Q: A loop cysteine, set between a proline and a glutamine, marks this site on the carboxypeptidase regulatory-like domain-containing protein from Thermus.

The target sequence is: MKKLLALALGVALGLAQAPSPEALKGLGPEETLALAKRWREEGQRVVSYVTPEAFFFEFPDGRKAQVALKDRFLLAVAPYVNRTHPCQVHYFSSCTGELQGEVLEVRVLEGEKEVIKTQVKTGKDGFFELWLPRNRRYTLEVRRGDLLATGPITTFRNSPTCLTTFRLRAP

The starting 70-residue minibinder is: MRELTPEEKIDFFYMIKGYKEIYQMMKDAGLLNDPDYQEMLDFYRDYMKENKPSFKFYFPEFDIDKILAL

In silico complex, binder last:
């Protein structure tokens, strides 16, 4: 029993592996996102960020890695009420939003057409993420109870991957 | 000029590199007069203006004065 518990804990502690380029090998974009967020939550000393084209990683030993996004765009959003910080490039390793662990209602519209309607929960980092088609313009709506934030979003090669401009306020 | 962290340097680089192109895309789409787009562009423009000495020092290859004048 103690050996089985230690083995199960060892398998679970495989999640606590030191960050390395090898840990990224063979990962798709969604798995890469999950790993970047996990390393942040573990307090690992890895710099990780996403541009419209790829994830980028810089490890403590000086090695670097990247994972291409290819046909998708990852948008990280930190809605706020009181305070925010400007960002263009989303850093999983350091970006922090005001509203952590909050349940939000999210709509994404293309013109008048609702292309996404979902409920999200911001991470411990204060962000939620959306996977979007590339080269599009949308309206993003974020709701928390009676508070609403709305604004344009784009998924072009020069678009921000980090949006901290969405202020929740009474309509 | 304030000293930037390594992460701020990357963020500032992509911000100044991309701003003119984002501005031009919004202009071409007829969105520069949209209040939501104006608010968003003003947020980034005001931030770059507030940090202009750092942009000039770290990224002299861009003309921050011309970018802010857009």
């Amino acid at each position: 029993m103690k050996k089985l518990l230690a083995l199960a804990l060892g398998v679970a502690l495989g999640l606590a592996q030191a960050p390395s380029p090898e840990a990224l090998k063979g990962l798709g974009p969604e798995e890469t996102l999950a790993l970047a967020k996990r390393w942040r939550e573990e307090g690992q000393r890895v710099v990780s960020y996403v541009t419209p084209e790829a994830f980028f990683f810089e490890f403590p030993d000086g090695r670097k890695a990247q994972v291409a996004l290819k046909d998708r765009f990852l948008l990280a959003v930190a809605p706020y009420v009181n305070r925010t910080h400007p960002c263009q490039v989303h850093y999983f390793s350091s970006c922090t939003g005001e509203l952590q662990g909050e349940v939000l209602e999210v709509r994404v519209l293309e013109g008048e057409k609702e292309v996404i309607k979902t409920q999200v929960k911001t991470g411990k980092d204060g962000f939620f993420e959306l996977w979007l088609p590339r080269n599009r313009r949308y309206t993003l709506e974020v709701r928390r109870g009676d508070l609403l934030a709305t604004g344009p979003i784009t998924t072009f090669r020069n678009s921000p991957t980090c949006l901290t401009t969405f202020r929740l306020r009474a309509p | 000029m304030r000293e930037l962290t390594p992460e701020e340097k990357i963020d500032f680089f992509y911000m100044i590199k991309g701003y003119k192109e984002i501005y031009q895309m919004m202009k071409d789409a007829g969105l520069l007069n949209d209040p939501d787009y104006q608010e968003m562009l003003d947020f980034y423009r005001d931030y770059m203006k507030e940090n202009k000495p750092s942009f000039k020092f770290y990224f002299p290859e861009f003309d921050i004065d011309k970018i802010l004048a857009l």

How do they meet?

A: The binder reaches that cysteine, the target's Cys87, with Asp11 from helix 1 and Tyr44 from helix 2, and both helices also cover nearby loops and strands. All structures and outcomes here are computed, not measured.

Q: Rate I10R in the first round: helps, hurts, or neutral?

A: It is predicted to help. On helix 1, Ile10 simply rests against the target's Tyr49. Arginine keeps that contact, hydrogen-bonds to the target's Tyr49 and Tyr91, and forms a salt bridge with its Glu58. A long side chain with a polar tip seems to suit these tyrosines. This becomes the working design.

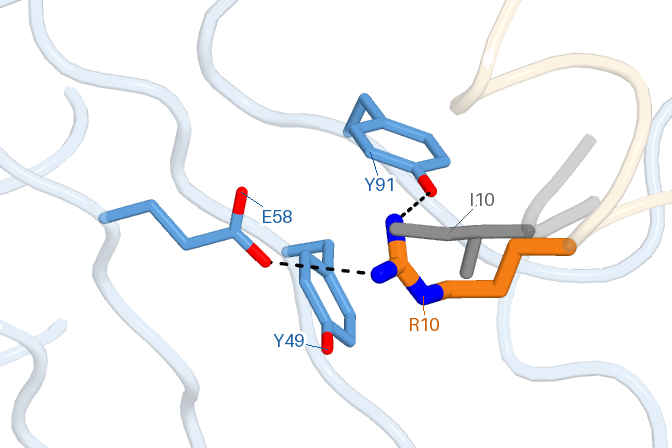
I10R is shown with the old side chain in gray, the new one in orange, and target residues Tyr49, Glu58 and Tyr91 in blue. Only one of the repeated predictions is pictured each time, with dashes for its possible hydrogen bonds; only those that persist from model to model count as bonds in the text.

Q: Does G18W/L31M compromise recognition of the target?

A: No, predicted recognition improves, and both substitutions are kept. Gly18 on helix 1 only grazes the target's Asn158, whereas tryptophan lies against its Pro160, a common pairing of rings. In a binder loop, Leu31 brushes the target's Arg137, and methionine finds no lasting partner. The gain comes despite losing binder Arg10's salt bridge, though this round cannot apportion the credit.

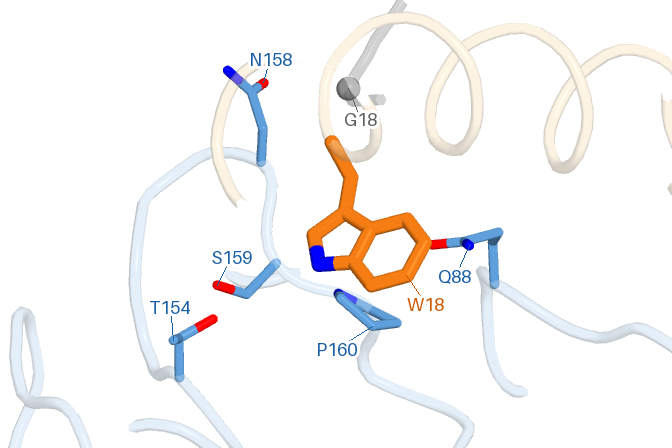
G18W is shown with target residues Gln88, Asn158 and Pro160.

Q: Is E7Y/E39D harmful or helpful?

A: Very harmful in the prediction, and the pair is dropped. Glu7 on helix 1 touches the target's Tyr91 and hydrogen-bonds to its Ser94, while Glu39 on helix 2 forms a salt bridge with its Arg169. The variant cannot be placed reliably. Tyrosine may be too bulky, aspartate too short, or both.

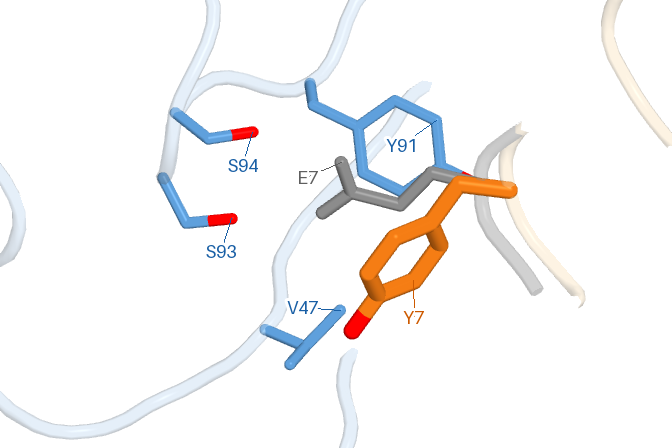
E7Y is shown with target residues Val47, Tyr91 and Ser94.

Q: What would you anticipate from R10I?

A: A large decline in predicted binding, so arginine stays. Binder Arg10 now lies along the target's Tyr49 and Val89 and hydrogen-bonds to its Tyr49 and Tyr91. Restoring isoleucine leaves no dependable arrangement, plausibly because its side chain cannot make those bonds.

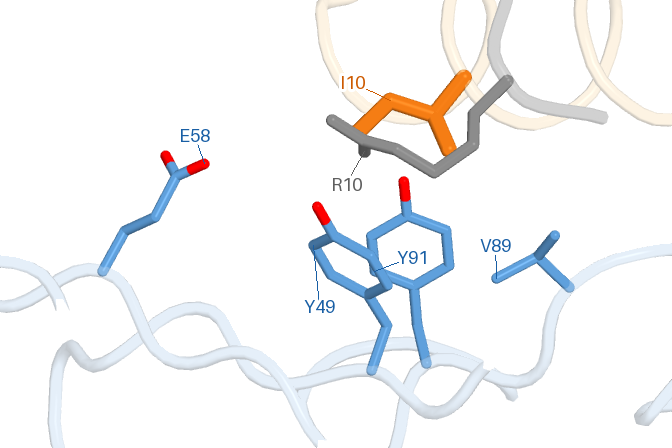
R10I is shown with target residues Tyr49, Glu58, Val89 and Tyr91.

Q: What does R10L/Y44M mean for binding?

A: Decline, predicted to be steep, so neither is adopted. The binder's placement becomes uncertain. Leucine lacks Arg10's polar tip, and methionine lacks the hydroxyl with which Tyr44, resting on the target's Thr165, bonds to the target's Cys87 backbone. Either loss could be responsible.

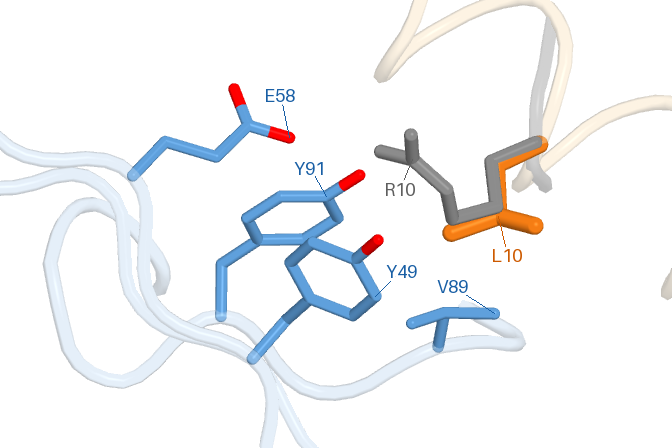
R10L is laid onto the earlier design's pose, beside target residues Tyr49, Val89 and Tyr91.

Q: Does Y14F help, hurt, or do neither?

A: It helps predicted binding and joins the working design. At this helix 1 position, either ring sits against the target's Thr51 and Val89, so the hydroxyl appears dispensable. Elsewhere, binder Tyr44 gains a hydrogen bond to the target's Gln88, and binder Met25 leaves the target's Arg137. The unchanged local contacts do not explain the gain.

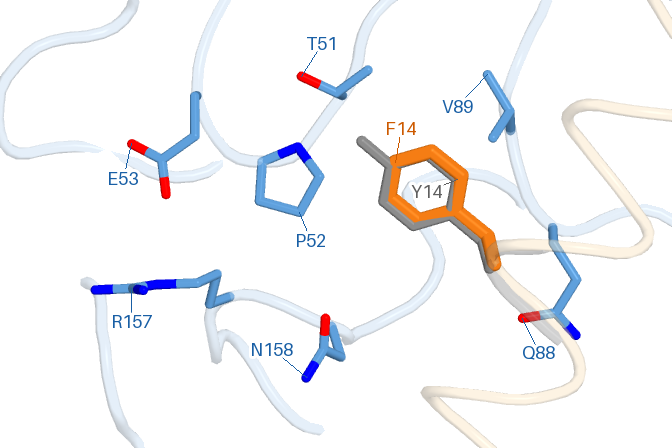
Y14F is shown with target residues Thr51, Pro52 and Val89.

Q: Does W18Q/Y47V compromise recognition?

A: Yes, severely, according to the prediction, and both are discarded. Binder Trp18 covers the target's Gln88 and Pro160, while Tyr47 on helix 2 leans on the target's Pro86. No trustworthy complex emerges for the variant. Each substitution takes an aromatic ring off a proline, which may be the cost, but their effects cannot be separated.

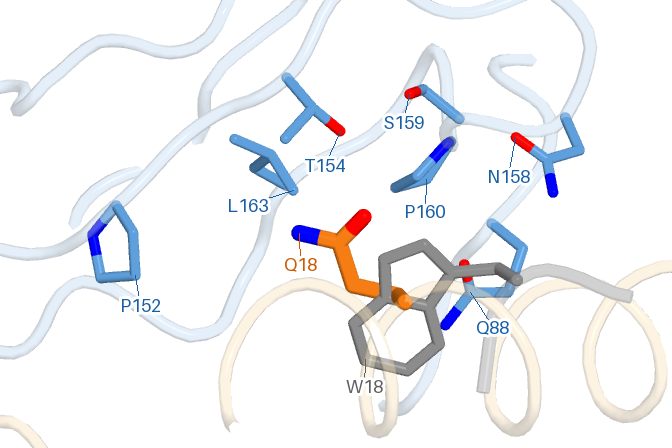
W18Q is shown with target residues Gln88, Asn158 and Pro160.

Q: Is W18L harmful or helpful?

A: Apparently very harmful to modelled binding, so Trp18 remains. With leucine, the binder has no clear seat on the target. Being hydrophobic seems insufficient here: spanning the target's Gln88 and Pro160 probably takes tryptophan's broad, flat ring system.

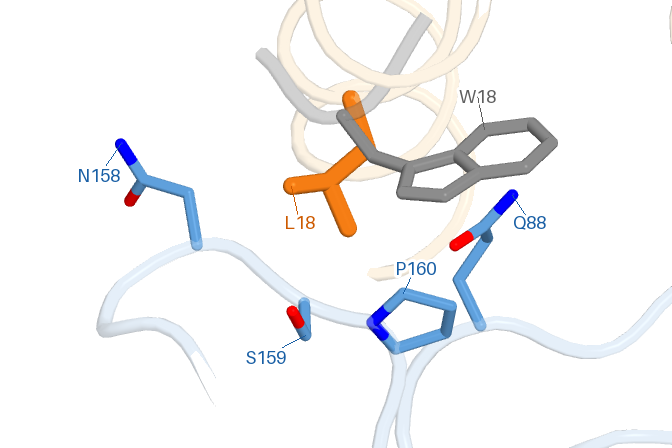
W18L is shown with target residues Gln88, Ser159 and Pro160.

Q: What outcome would you expect from D11I/K17Q?

A: A sharp computed decline, and neither is retained. Binder Asp11 nestles against the target's Cys87 and Gln88 and hydrogen-bonds to the backbone of its Gln88 and Val89. Further along helix 1, Lys17 touches the target's Asn158. The variant's position is unresolved. Isoleucine cannot replace those backbone bonds, a plausible cause, although glutamine may contribute.

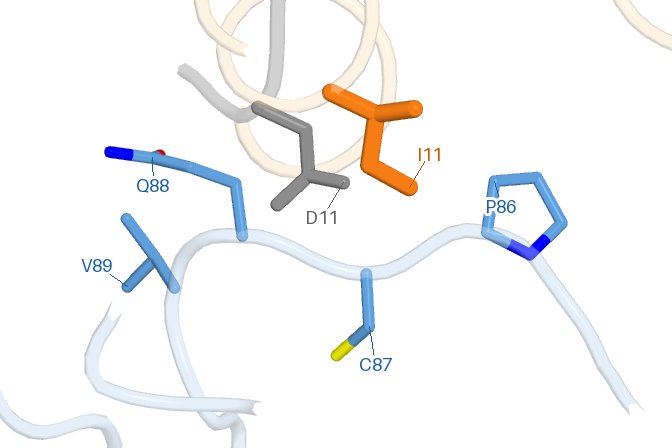
D11I is shown with target residues Cys87, Gln88 and Val89.

Q: Which word describes the effect of W18G?

A: Decline, and a large one as predicted, so the working design stands. Glycine hardly reaches the target's Gln88 and gives up its Pro160. The binder shifts: its Arg10 regains the salt bridge to the target's Glu58 but loses the hydrogen bond to Tyr49, and its Asp11 leaves the target's Cys87. With binder Met31 still present, this points to tryptophan as the useful half of G18W/L31M.

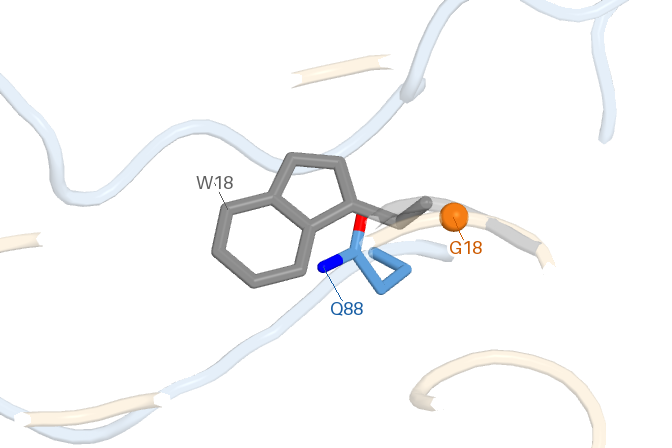
W18G is shown beside target Gln88, with the old binder laid onto the new pose.

Q: How does D11W rate: helps, hurts, or neutral?

A: It hurts predicted binding badly and is rejected. No convincing bound arrangement appears, and this time position 11 changes alone. A small carboxylate can accept hydrogen bonds from the target's backbone at Gln88 and Val89, whereas tryptophan cannot do likewise and probably crowds the loop.

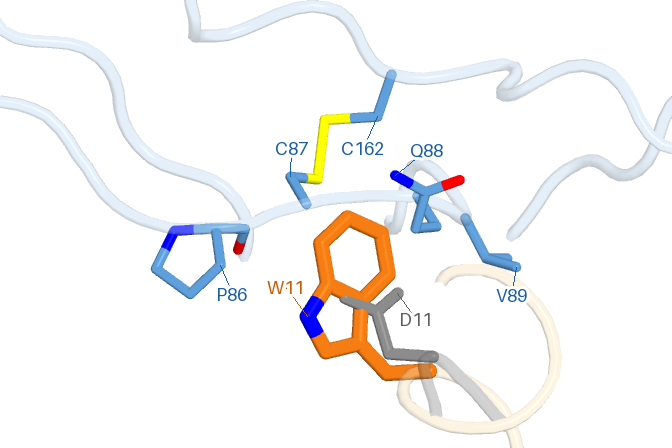
D11W is laid onto the earlier design's pose, beside target residues Cys87, Gln88 and Val89.

Q: Is recognition compromised by E7Q/Y37F?

A: No, it is predicted to improve, and both carry forward. Like glutamate, Gln7 touches the target's Tyr91 and hydrogen-bonds to its Ser94, suggesting that the charge is unnecessary. On helix 2, Phe37 settles against the target's Pro152, which tyrosine only skims. Binder Met26 also reaches that proline and Trp18 adds the target's Asn158, while binder Tyr44 lets go of the target's Gln88. Closer nonpolar packing may help, but neither substitution is isolated.

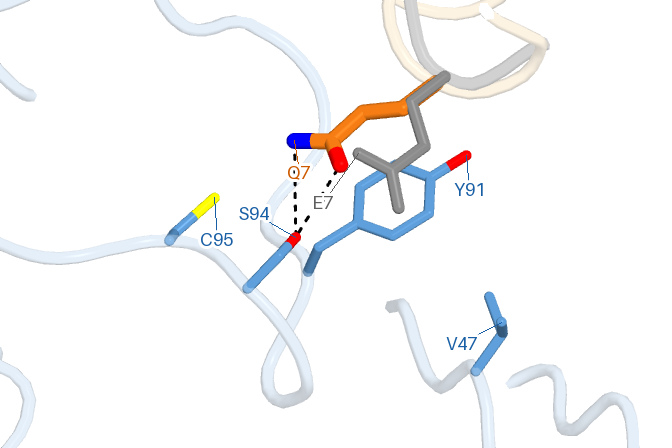
E7Q is shown with target residues Tyr91, Ser94 and Cys95.

Q: Is R10I/W18G harmful or helpful?

A: Strongly harmful, by the prediction, so neither reversion is kept. Ile10 still touches the target's Tyr49 and Val89 but loses arginine's hydrogen bonds. Gly18 merely brushes the target's Gln88 and Asn158, with nothing on its Pro160. This agrees with the cost of each reversion alone.

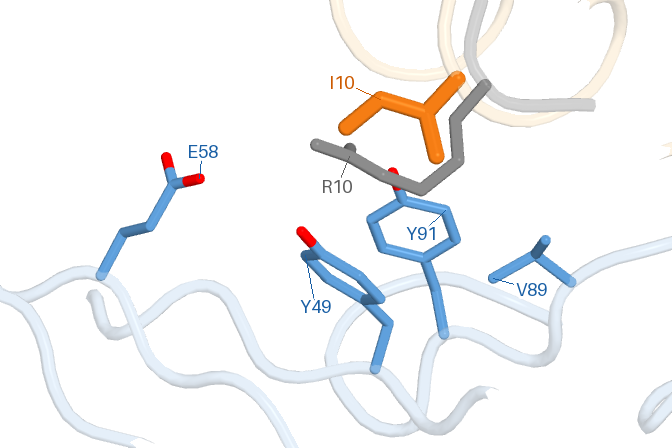
R10I is shown with target residues Tyr49, Val89 and Tyr91.

Q: What would you anticipate with M15E/Y47F?

A: A major drop in predicted binding, and the pair is set aside. Met15 on helix 1 lies against the target's Gln88, and binder Tyr47 against the target's Pro86. The variant has no reliable placement. Glutamate puts a charge where a nonpolar chain sits, and phenylalanine removes a hydroxyl. The first is the bigger chemical change, but either could matter.

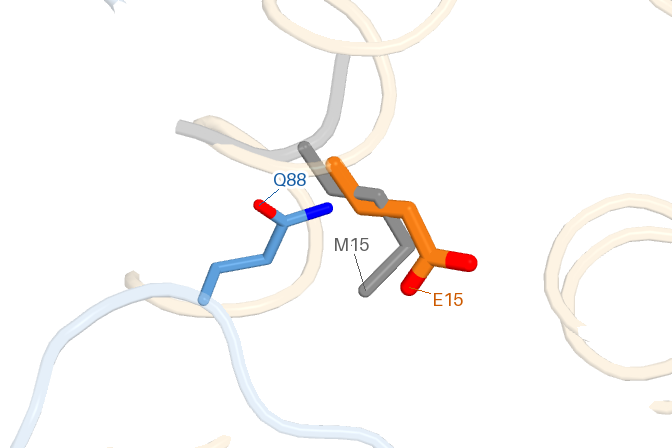
M15E is shown with target residue Gln88.

Q: Can you sum up M25W?

A: Decline, though the predicted loss is milder than the previous round's. Met25 on helix 1 touches the target's Phe156, while tryptophan instead meets its Arg137, Pro152 and Thr154. Binder Trp18 also loses the target's Asn158. The new contacts apparently fail to repay the old, so methionine stays.

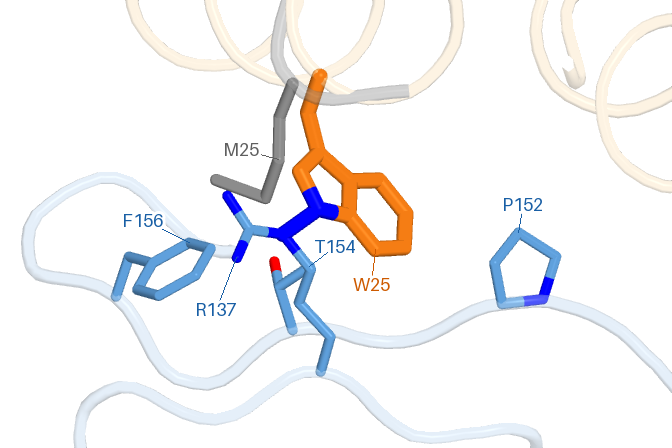
M25W is shown with target residues Arg137, Pro152, Thr154 and Phe156.

Q: Rate D11R/D36Q: helps, hurts, or neutral?

A: It hurts greatly in the prediction, and neither is kept. Arg11 touches the target's Gln88 but loses aspartate's backbone bonds. On helix 2, Asp36 hydrogen-bonds to the target's Thr150 and touches its Gly151, whereas glutamine bonds to the target's backbone at Leu148, Thr150 and Arg167. Binder Gln7 and Arg10 also lose hydrogen bonds, to the target's Ser94 and Tyr49 respectively. Given D11W, losing aspartate is the likelier cause, though D36Q is not cleared.

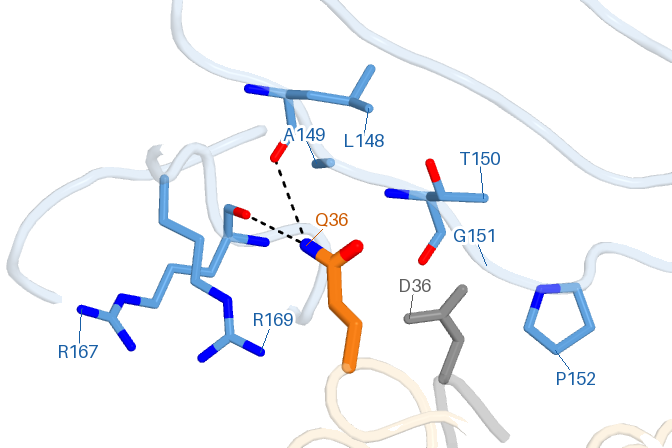
D36Q is shown with target residues Leu148, Ala149, Thr150 and Arg167.

Q: Does E21W compromise recognition?

A: No, predicted recognition is essentially unaffected. Glu21 on helix 1 hydrogen-bonds to the target's Asn158. Tryptophan gives up that bond but lies against the target's Phe156 and Asn158, while binder Lys17 and Trp18 lose touch with that asparagine. Gains and losses seem to cancel, and the working design keeps glutamate.

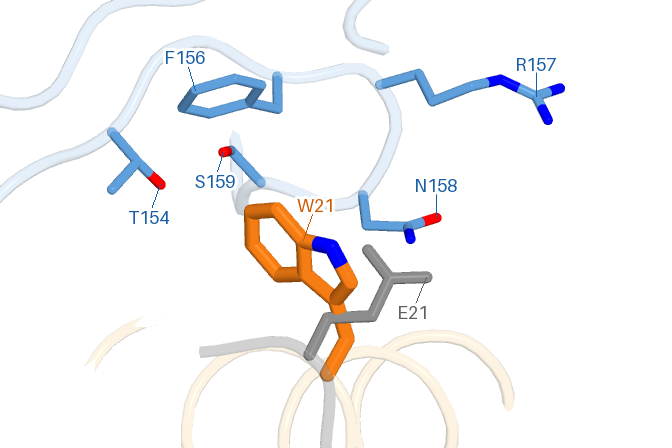
E21W is shown with target residues Phe156, Arg157 and Asn158.

Q: Is W18G harmful or helpful now that the binder carries Gln7 and Phe37?

A: It is again predicted to be very harmful, and tryptophan is retained. Its packing across the target's Gln88, Asn158 and Pro160 shrinks to a faint touch on Gln88. The binder moves and picks up other contacts, but its Gln7 loses the target's Tyr91 and Ser94, and its Arg10 loses the bond to the target's Tyr49. Trp18 thus seems to hold helix 1 in register.

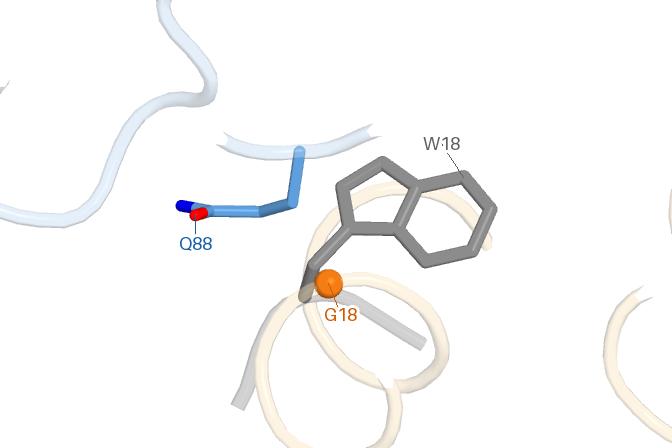
W18G is shown near target Gln88, with the old binder superimposed on the new pose.

Q: Which design comes out best overall?

A: The one carrying E7Q/I10R/Y14F/G18W/L31M/Y37F. It is predicted to bind far better than the start, with a confidently modelled interface.

Its sequence is: MRELTPQEKRDFFFMIKWYKEIYQMMKDAGMLNDPDFQEMLDFYRDYMKENKPSFKFYFPEFDIDKILAL

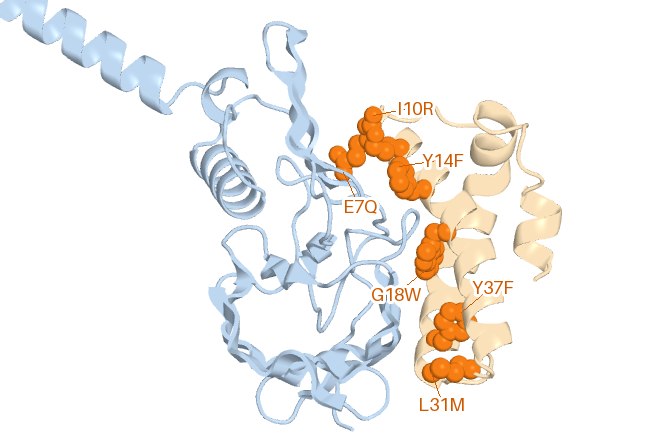
The whole final complex is shown with the target in pale blue, the binder in pale orange, and side chains that differ from the start as orange spheres.

Q: What does this target want from a binder?

A: The predictions most clearly favor three residues on helix 1. Arg10 offers reach and hydrogen bonds to the target's Tyr49 and Tyr91. Asp11 offers a compact acceptor to the target's backbone at Gln88 and Val89. Trp18 lays a broad aromatic face over the target's Gln88, Asn158 and Pro160. They also prefer phenylalanine to tyrosine at binder position 14 and methionine to tryptophan at 25, while 21 accepts glutamate or tryptophan.

Support for the rest comes from paired substitutions and is less certain. It favors a neutral polar Gln7, a nonpolar Met15 and, on helix 2, Phe37 against the target's Pro152, Glu39 opposite its Arg169, and Tyr44 and Tyr47 along its cysteine loop.

The changes to avoid, on these predictions, are a purely aliphatic side chain at binder position 10, giving up the small carboxylate at 11, and shrinking the ring system at 18.